Researcher: How does a binder cover a strip of exposed leucines while satisfying the charged and polar groups around it? That is the problem on this helical face of the MAE-28990/MAE-18760-like HEPN domain-containing protein from Duncaniella muris.

The target is: MTIDEELSKILKANGFILLYNLLEATVRNSIKAIGNVIESEGIKYQDFSENLKKLWINHSFKSVDAQRIKHETIGPILDQIVNNEFLRLEEDAISFSGNIDAQKIREIAKRIGYKAPKDGRELVTIKEKRNQLAHGEKTFCEIGRNFTVGELVRLKDAMTSYISEVLDNVQDYIDTKAYRI

The starting minibinder is: SLEMIEEVIEVVDLLMGILKDAKEFQEEYFDYDEVDDIFTEIMEILFEKLEELKEELEEKYEELEEEEE

The predicted pose of the binder on its target:
């Protein structure tokens, strides 16, 4: 295998890493954008959509041990509601752990209340190849030899279309103020 | 070979295209404070390095093309 052949295969494998990182960054940035809009607008608990009321409650009580429910831990949380305080939706209220995939993206969309993207078949391949590289199961050349440039262009185009759908749906959610009543 | 150099150039263009799309998404949909500065800086450095690599490959292609004449 020539140096140019090896370089081609290594660069092809890096395409999966870049596409995966772009997808993850997009989802995280979208969550942050929603949180920023909510914080800047000044929204009270009663004005949250039902989806966001659930998210805020689950996050606010996340550290409250069921066996240690006391005024000292619950009172301040309830005061935010009763006193009509403007609430924040922390990024980690919506966050996910582990590897992003189409199922998690749809679950995040459903929990927040924006339209979930359709399809996501290409994410299976992208996540699989990125994980094989990250875990050392396959070398970059082993991954790269299995894909033509044309196949990678199609994966890139499919991923870009998927990401655009996520972004458009989040933008529509923000534009229509679907985060609130 | 000229064919293999051409393929490497195509792959470099693909990677640069991904990074360009990423930058366009960030600029169109997000404010400055919503984008991770470290991730953005890494993407910019990678784009610059890929651009340099592409220029080197194009020079190599021209040299080999001249030698085959």
């Amino acid at each position: 295998m020539t140096i140019d052949e090896e370089l081609s295969k290594i660069l092809k494998a890096n395409g999966f890493i870049l596409l995966y990182n772009l997808l993850e960054a997009t989802v995280r940035n979208s969550i942050k954008a929603i949180g920023n809009v909510i914080e800047s607008e000044g929204i009270k608990y009663q004005d949250f959509s039902e989806n966001l009321k659930k998210l805020w409650i689950n996050h606010s009580f996340k550290s409250v041990d069921a066996q240690r429910i006391k005024h000292e831990t619950i009172g301040p949380i309830l005061d935010q509601i009763v006193n009509n305080e403007f609430l924040r939706l922390e990024e980690d209220a919506i966050s996910f752990s582990g590897n992003i995939d189409a199922q998690k993206i749809r679950e995040i969309a459903k929990r927040i209340g924006y339209k979930a993207p359709k399809d996501g078949r290409e994410l299976v391949t992208i996540k699989e190849k990125r994980n094989q590289l990250a875990h050392g199961e396959k070398t970059f050349c082993e991954i790269g030899r299995n894909f033509t440039v044309g196949e990678l262009v199609r994966l890139k185009d499919a991923m870009t279309s998927y990401i655009s759908e996520v972004l458009d749906n989040v933008q529509d959610y923000i534009d229509t103020k679907a985060y609130r009543i | 070979s000229l064919e293999m150099i051409e393929e490497v150039i195509e792959v470099v263009d693909l990677l640069m295209g991904i990074l360009k799309d990423a930058k366009e998404f960030q600029e169109e949909y997000f404010d400055y404070d919503e984008v991770d500065d470290i991730f953005t800086e890494i993407m910019e450095i990678l784009f610059e390095k890929l651009e340099e690599l592409k220029e080197e490959l194009e020079e190599k292609y021209e040299e080999l093309e001249e030698e085959e004449e």

Modeller: Every structure and binding effect here is a computed prediction, not a measurement. Each variant builds on the best design so far and replaces it only by improving on it. Swaps are in the binder; the residues they touch are the target's.

Researcher: Take glutamate 7 to aspartate, valine 8 to serine and glutamate 52 to alanine. Glu7 touches Ser8, Lys12 and Val149; Val8 touches Asp4, Leu7 and Ser8; Glu52 has no steady partner.

Modeller: These are predicted to be strongly deleterious. Asp7 keeps the polar bonds but loses Val149, and binder Ser8 only grazes the target. Thinner packing may contribute, though no swap is isolated.

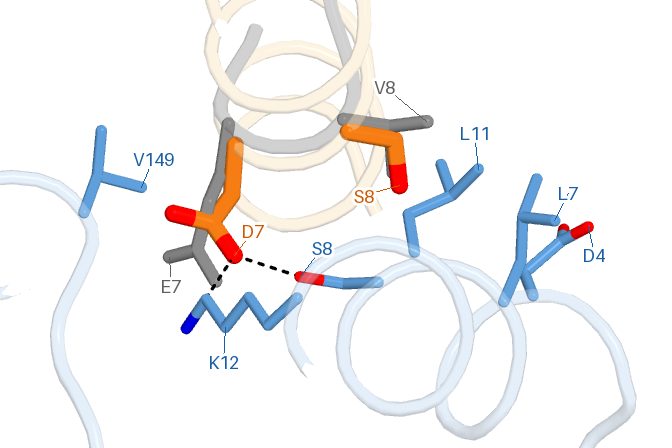
Glutamate 7 to aspartate and valine 8 to serine, old side chains gray and new orange, with target Ser8, Lys12 and Val149 in blue. Only one of the repeated predictions is pictured each time, with dashes for its possible hydrogen bonds; the description keeps to bonds found in a majority of the models.

Researcher: What about leucine 14 to isoleucine, phenylalanine 25 to tyrosine and phenylalanine 30 to serine? Leu14 meets Leu152, Val153 and Lys156; both rings touch Leu167.

Modeller: A much weaker binder is expected. Ile14 keeps those partners and Tyr25 hydrogen-bonds to Ser164, but Ser30 makes no steady contact. Losing the loop's ring plausibly costs nonpolar burial.

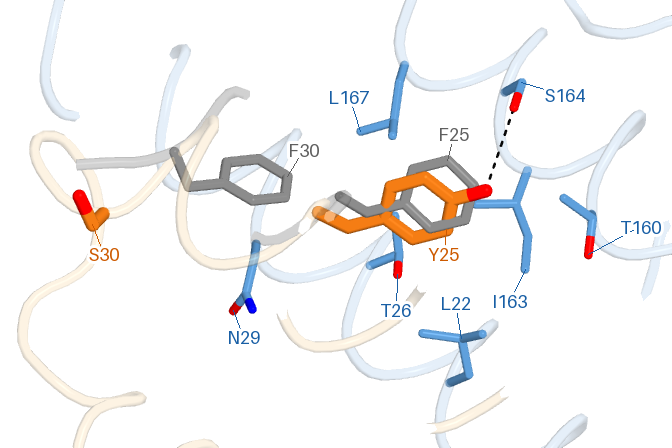
Phenylalanine 25 to tyrosine and phenylalanine 30 to serine, near target Asn29, Ser164 and Leu167.

Researcher: And leucine 15 to glutamate, phenylalanine 25 to leucine and phenylalanine 30 to asparagine? Leu15 lies against Leu11 and Leu18, the rings against Leu167.

Modeller: The prediction is strongly deleterious, with no reliable placement for the binder. Putting charge among leucines while removing both rings probably undermines hydrophobic packing.

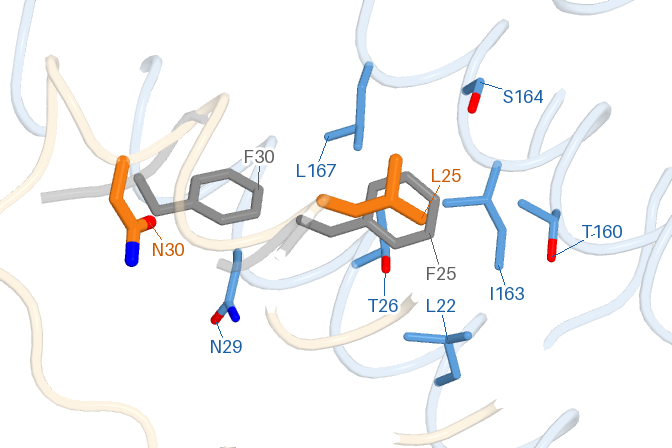
Phenylalanine 25 to leucine and phenylalanine 30 to asparagine, near target Leu22 and Leu167.

Researcher: Consider glutamate 7 to tyrosine, leucine 19 to phenylalanine and phenylalanine 30 to glutamine. The originals touch Lys12, Leu18 and Ala33, respectively.

Modeller: This variant is expected to bind far more weakly. Its placement is uncertain, so blaming a lost salt bridge or loop ring remains conjecture.

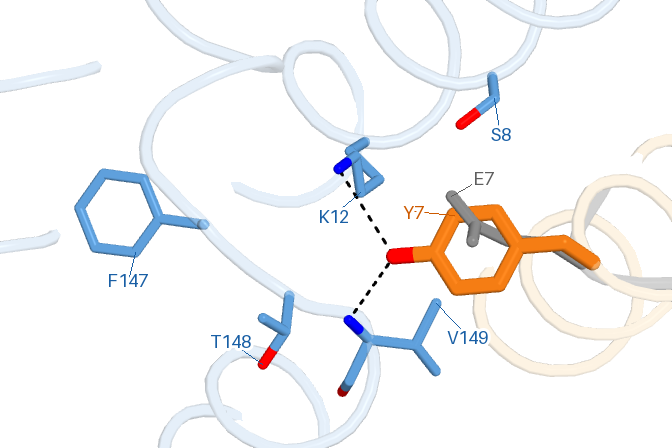
Glutamate 7 to tyrosine, near target Ser8, Lys12 and Val149.

Researcher: What of valine 11 to lysine, aspartate 33 to tryptophan and glutamate 34 to histidine? Val11 contacts Leu11 and Lys12; Asp33 brushes Asn36, to which Glu34 hydrogen-bonds.

Modeller: Together they are predicted to be strongly deleterious. Trp33 packs broadly around Leu167 and Gln171, but His34 loses the hydrogen bond, Lys11 shifts to Val149, and binder Glu7 loses its partners. Repulsion between Lys11 and target Lys12 may contribute.

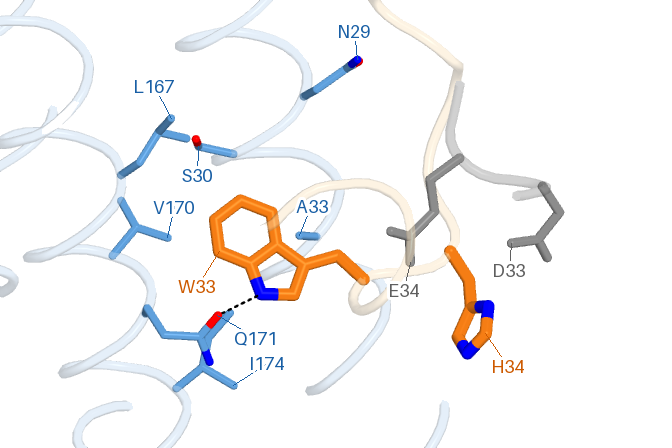
Aspartate 33 to tryptophan and glutamate 34 to histidine, near target Ala33 and Gln171, with the old binder overlaid on the new pose.

Researcher: Take methionine 4 to lysine, tyrosine 29 to glutamate and glutamate 34 to aspartate. Met4 touches Asp4 and Glu5; Tyr29, Leu167 and Asp168; Glu34, Lys32, Ala33 and Asn36.

Modeller: Predicted binding is much weaker, and no dependable arrangement emerges. One possibility is that Glu29 repels target Asp168.

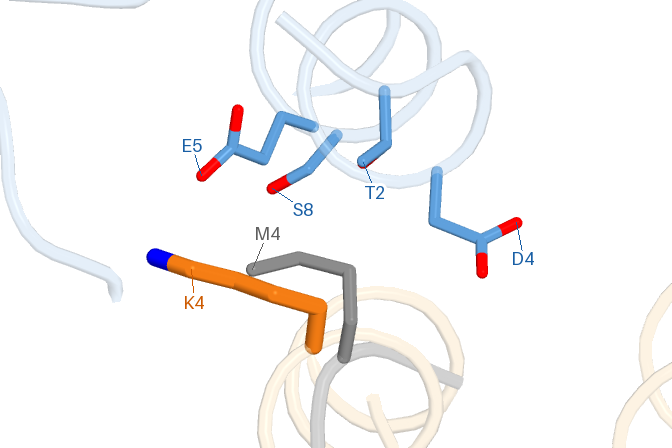
Methionine 4 to lysine, near target Asp4 and Glu5.

Researcher: And methionine 4 to tyrosine, isoleucine 18 to aspartate and phenylalanine 25 to tyrosine? Met4 meets Asp4; Ile18, Leu18 and Leu19; Phe25, the patch around Ile163.

Modeller: That is predicted to be strongly deleterious. There are no trustworthy contacts to read, but burying Asp18 against leucines would likely be costly.

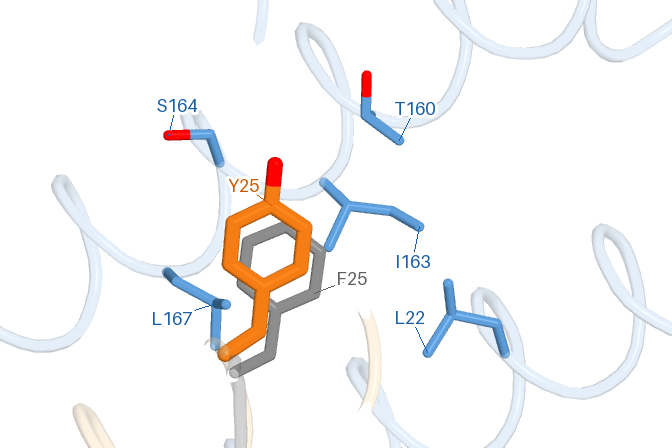
Phenylalanine 25 to tyrosine, near target Ile163 and Ser164.

Researcher: How about valine 8 to glutamine, glutamate 10 to tyrosine and phenylalanine 39 to tyrosine? Val8 touches Leu7, Glu10 grazes Val149, and Phe39 meets Asn21 and Ala25.

Modeller: A far weaker binder is expected. Gln8 bonds to Asp4's backbone, Tyr10 rests on Val149 and Tyr39 keeps Ala25, while binder Glu7 loses its hydrogen bond. These changes hardly explain the drop.

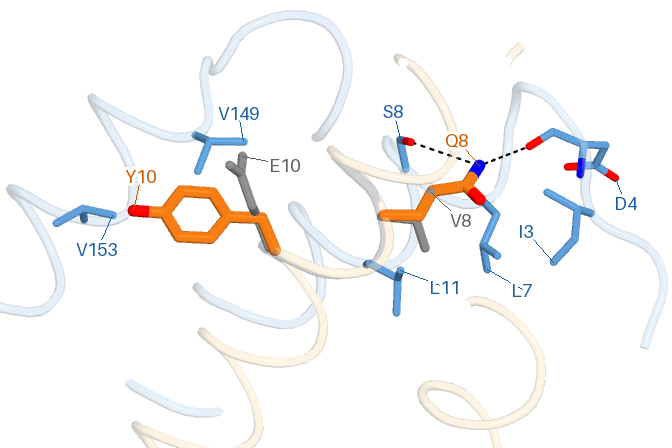
Valine 8 to glutamine and glutamate 10 to tyrosine, near target Asp4 and Val149.

Researcher: Consider alanine 22 to histidine, glutamate 34 to aspartate and isoleucine 38 to alanine. Ala22 touches Leu22; Glu34, Lys32, Ala33 and Asn36; Ile38, nothing steadily.

Modeller: The set is predicted to be beneficial and becomes the best design so far. His22 keeps Leu22, and Asp34 keeps Ala33 and Asn36. Binder Asp33 gains a backbone hydrogen bond to Asn36, and Val35 reaches Asn29. The loop may sit better, though no single swap earns the credit.

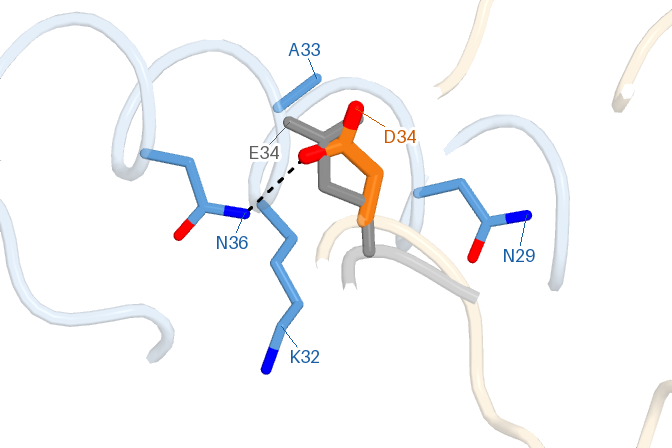
Glutamate 34 to aspartate, near target Ala33 and Asn36.

Researcher: What of glycine 17 to histidine, leucine 19 to valine and leucine 46 to lysine? Gly17 grazes Lys156; Leu19 packs against Leu18, which Leu46 brushes.

Modeller: Weaker binding is predicted. All three new residues only skim the target, so shortening binder Leu19 may remove useful packing.

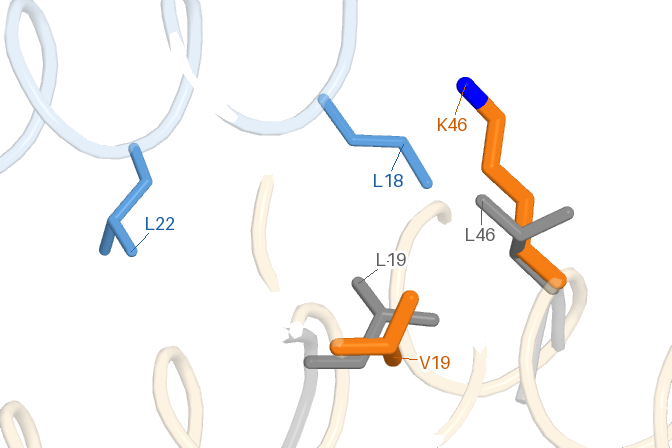
Leucine 19 to valine and leucine 46 to lysine, near target Leu18 and Leu22.

Researcher: Take glutamate 7 to glutamine, glycine 17 to arginine and isoleucine 18 to tyrosine. Glu7 pairs with Lys12, Gly17 grazes Lys156, and Ile18 touches Leu18, Leu19 and Lys156.

Modeller: The predicted effect is strongly deleterious. Tyr18 keeps those partners, but Gln7 loses the salt bridge and Arg17 puts positive charge beside Lys156, suggesting an electrostatic penalty.

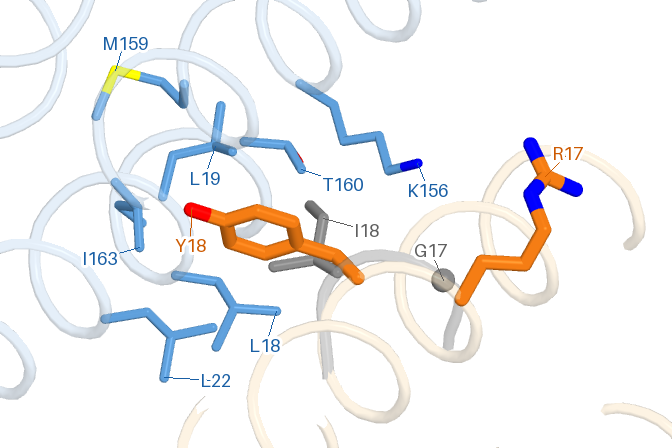
Isoleucine 18 to tyrosine and glycine 17 to arginine, near target Leu19 and Lys156.

Researcher: And valine 8 to threonine, histidine 22 to asparagine and phenylalanine 39 to methionine? Val8 touches Asp4, Leu7 and Ser8; His22, Leu22; Phe39, now Leu22 and Ala25.

Modeller: It is expected to be a much weaker binder. Asn22 keeps Leu22, Thr8 loses Asp4, and Met39 finds no steady partner. The loop's recently gained contacts also vanish, which may matter.

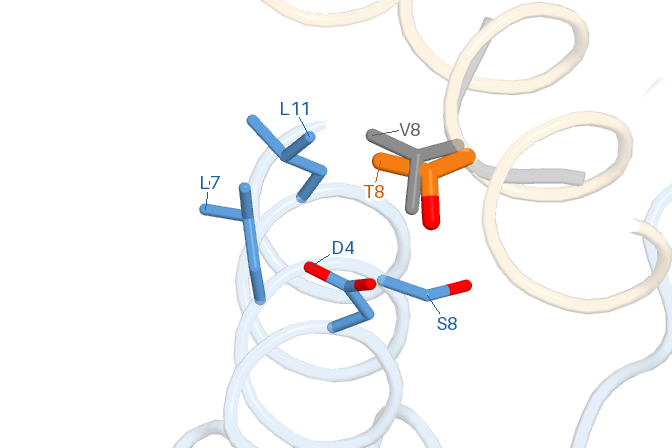
Valine 8 to threonine, near target Asp4, Leu7 and Ser8.

Researcher: How about phenylalanine 25 to tyrosine, valine 35 to tyrosine and aspartate 36 to phenylalanine? Phe25 covers Thr160, Ile163, Ser164 and Leu167; Val35 touches Asn29, which Asp36 brushes.

Modeller: These are predicted to be strongly deleterious. Tyr25 bonds to Thr160's backbone, but neither new loop ring engages the target. Their bulk may unseat the loop.

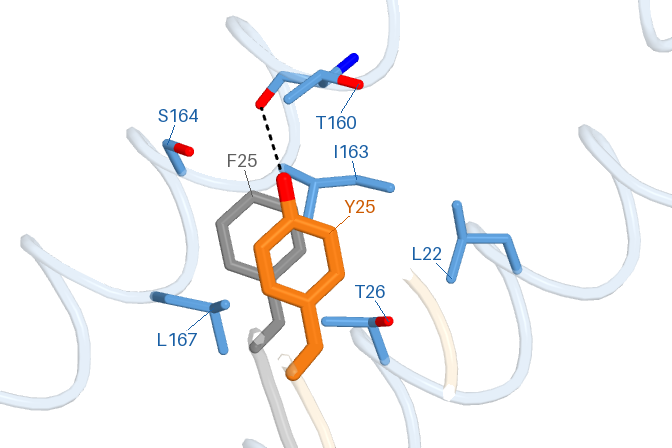
Phenylalanine 25 to tyrosine, near target Thr160 and Leu167.

Researcher: Consider leucine 14 to phenylalanine, glycine 17 to valine and aspartate 34 to leucine. Leu14 touches Leu152, Val153 and Lys156; Gly17 grazes Lys156; Asp34 bonds to Asn36.

Modeller: A weaker binder is expected. Phe14 adds Gly15 and Val17 presses on Lys156, but Leu34 lacks the hydrogen bond, and binder Asp21 loses its bonds to Lys156 and Thr160. Extra packing apparently fails to repay those polar losses.

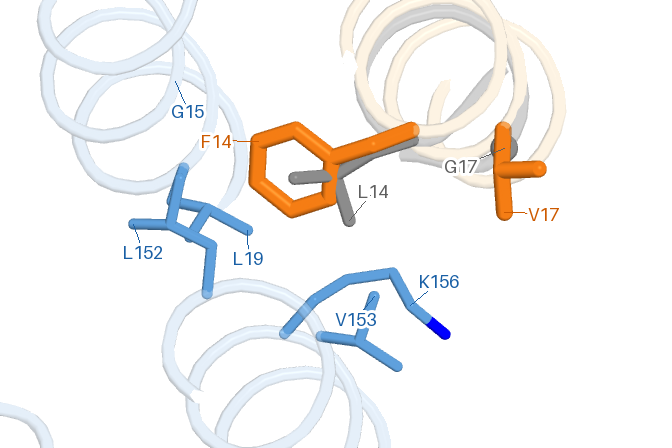
Leucine 14 to phenylalanine and glycine 17 to valine, near target Gly15 and Lys156.

Researcher: What about phenylalanine 39 to glutamate, isoleucine 45 to threonine and lysine 49 to glycine? Only Phe39 has steady partners, Leu22 and Ala25.

Modeller: This is expected to be a stronger binder, and all three swaps carry forward. Glu39 forms a salt bridge with Arg28, while Thr45 and Gly49 make no steady contact. The charge pair is a plausible cause, though not isolated.

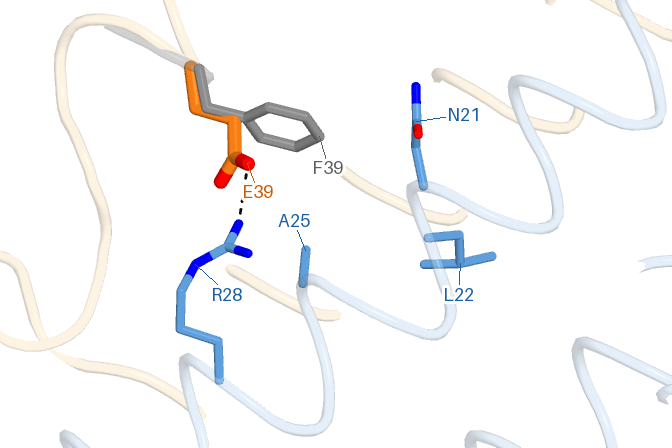
Phenylalanine 39 to glutamate, near target Ala25 and Arg28.

Researcher: And methionine 4 to alanine, valine 8 to serine and valine 11 to alanine? Met4 touches Asp4 and Glu5; Val8, Asp4, Leu7 and Ser8; Val11, Leu11 and Lys12.

Modeller: The variant is predicted to be neutral and is not kept. Ala4 retains both partners, Ala11 keeps Leu11, and binder Ser8 bonds to target Ser8's backbone. New packing of binder Val12 against Leu11 may offset the smaller side chains.

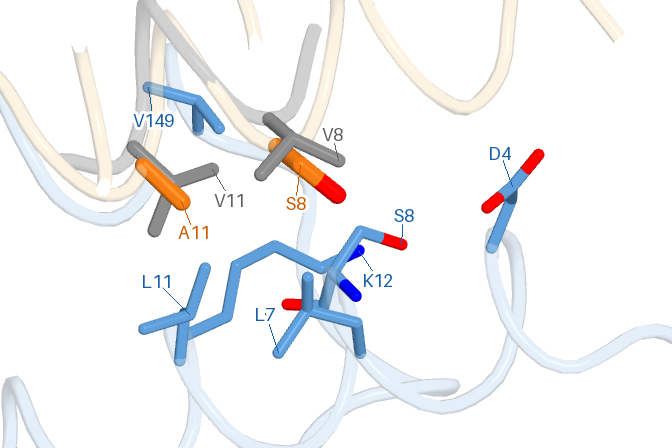
Valine 8 to serine and valine 11 to alanine, near target Ser8 and Leu11.

Researcher: Which design is best overall?

Modeller: The one carrying His22, Asp34, Ala38, Glu39, Thr45 and Gly49. Its interface is confidently modelled, and it is predicted to bind more strongly than the start: SLEMIEEVIEVVDLLMGILKDHKEFQEEYFDYDDVDDAETEIMETLFEGLEELKEELEEKYEELEEEEE

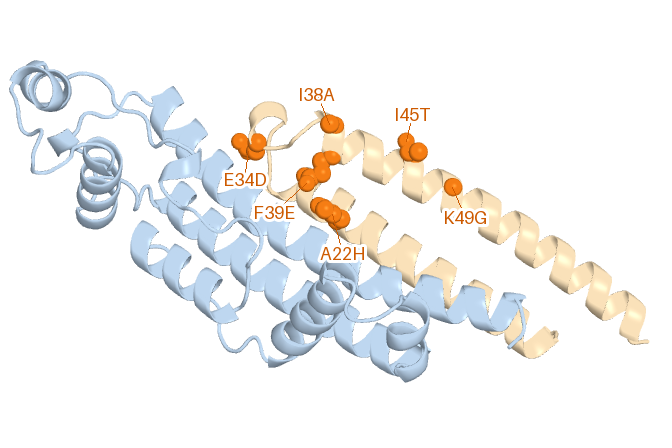
The final complex, target pale blue and binder pale orange, with changed side chains as orange spheres.

Researcher: So what does this target want from a binder?

Modeller: The predictions favor a nonpolar face on the binder's first helix, with Leu14, Leu15, Ile18 and Leu19 covering target leucines, followed by aromatic Phe25, Tyr29 and the loop's Phe30 around target Leu167. At the edges they favor acids: binder Glu7, Asp21 and Glu39 pair with target Lys12, Lys156 and Arg28, while Asp34 hydrogen-bonds to target Asn36. Binder positions 4, 8 and 11 tolerate small side chains, at least together.

They disfavor acids at binder positions 15, 18 and 29, positive charge at 11 and 17, polar replacements for Phe30, tyrosine at 25, and rings at 35 and 36. Because the swaps come in groups, each preference remains an inference.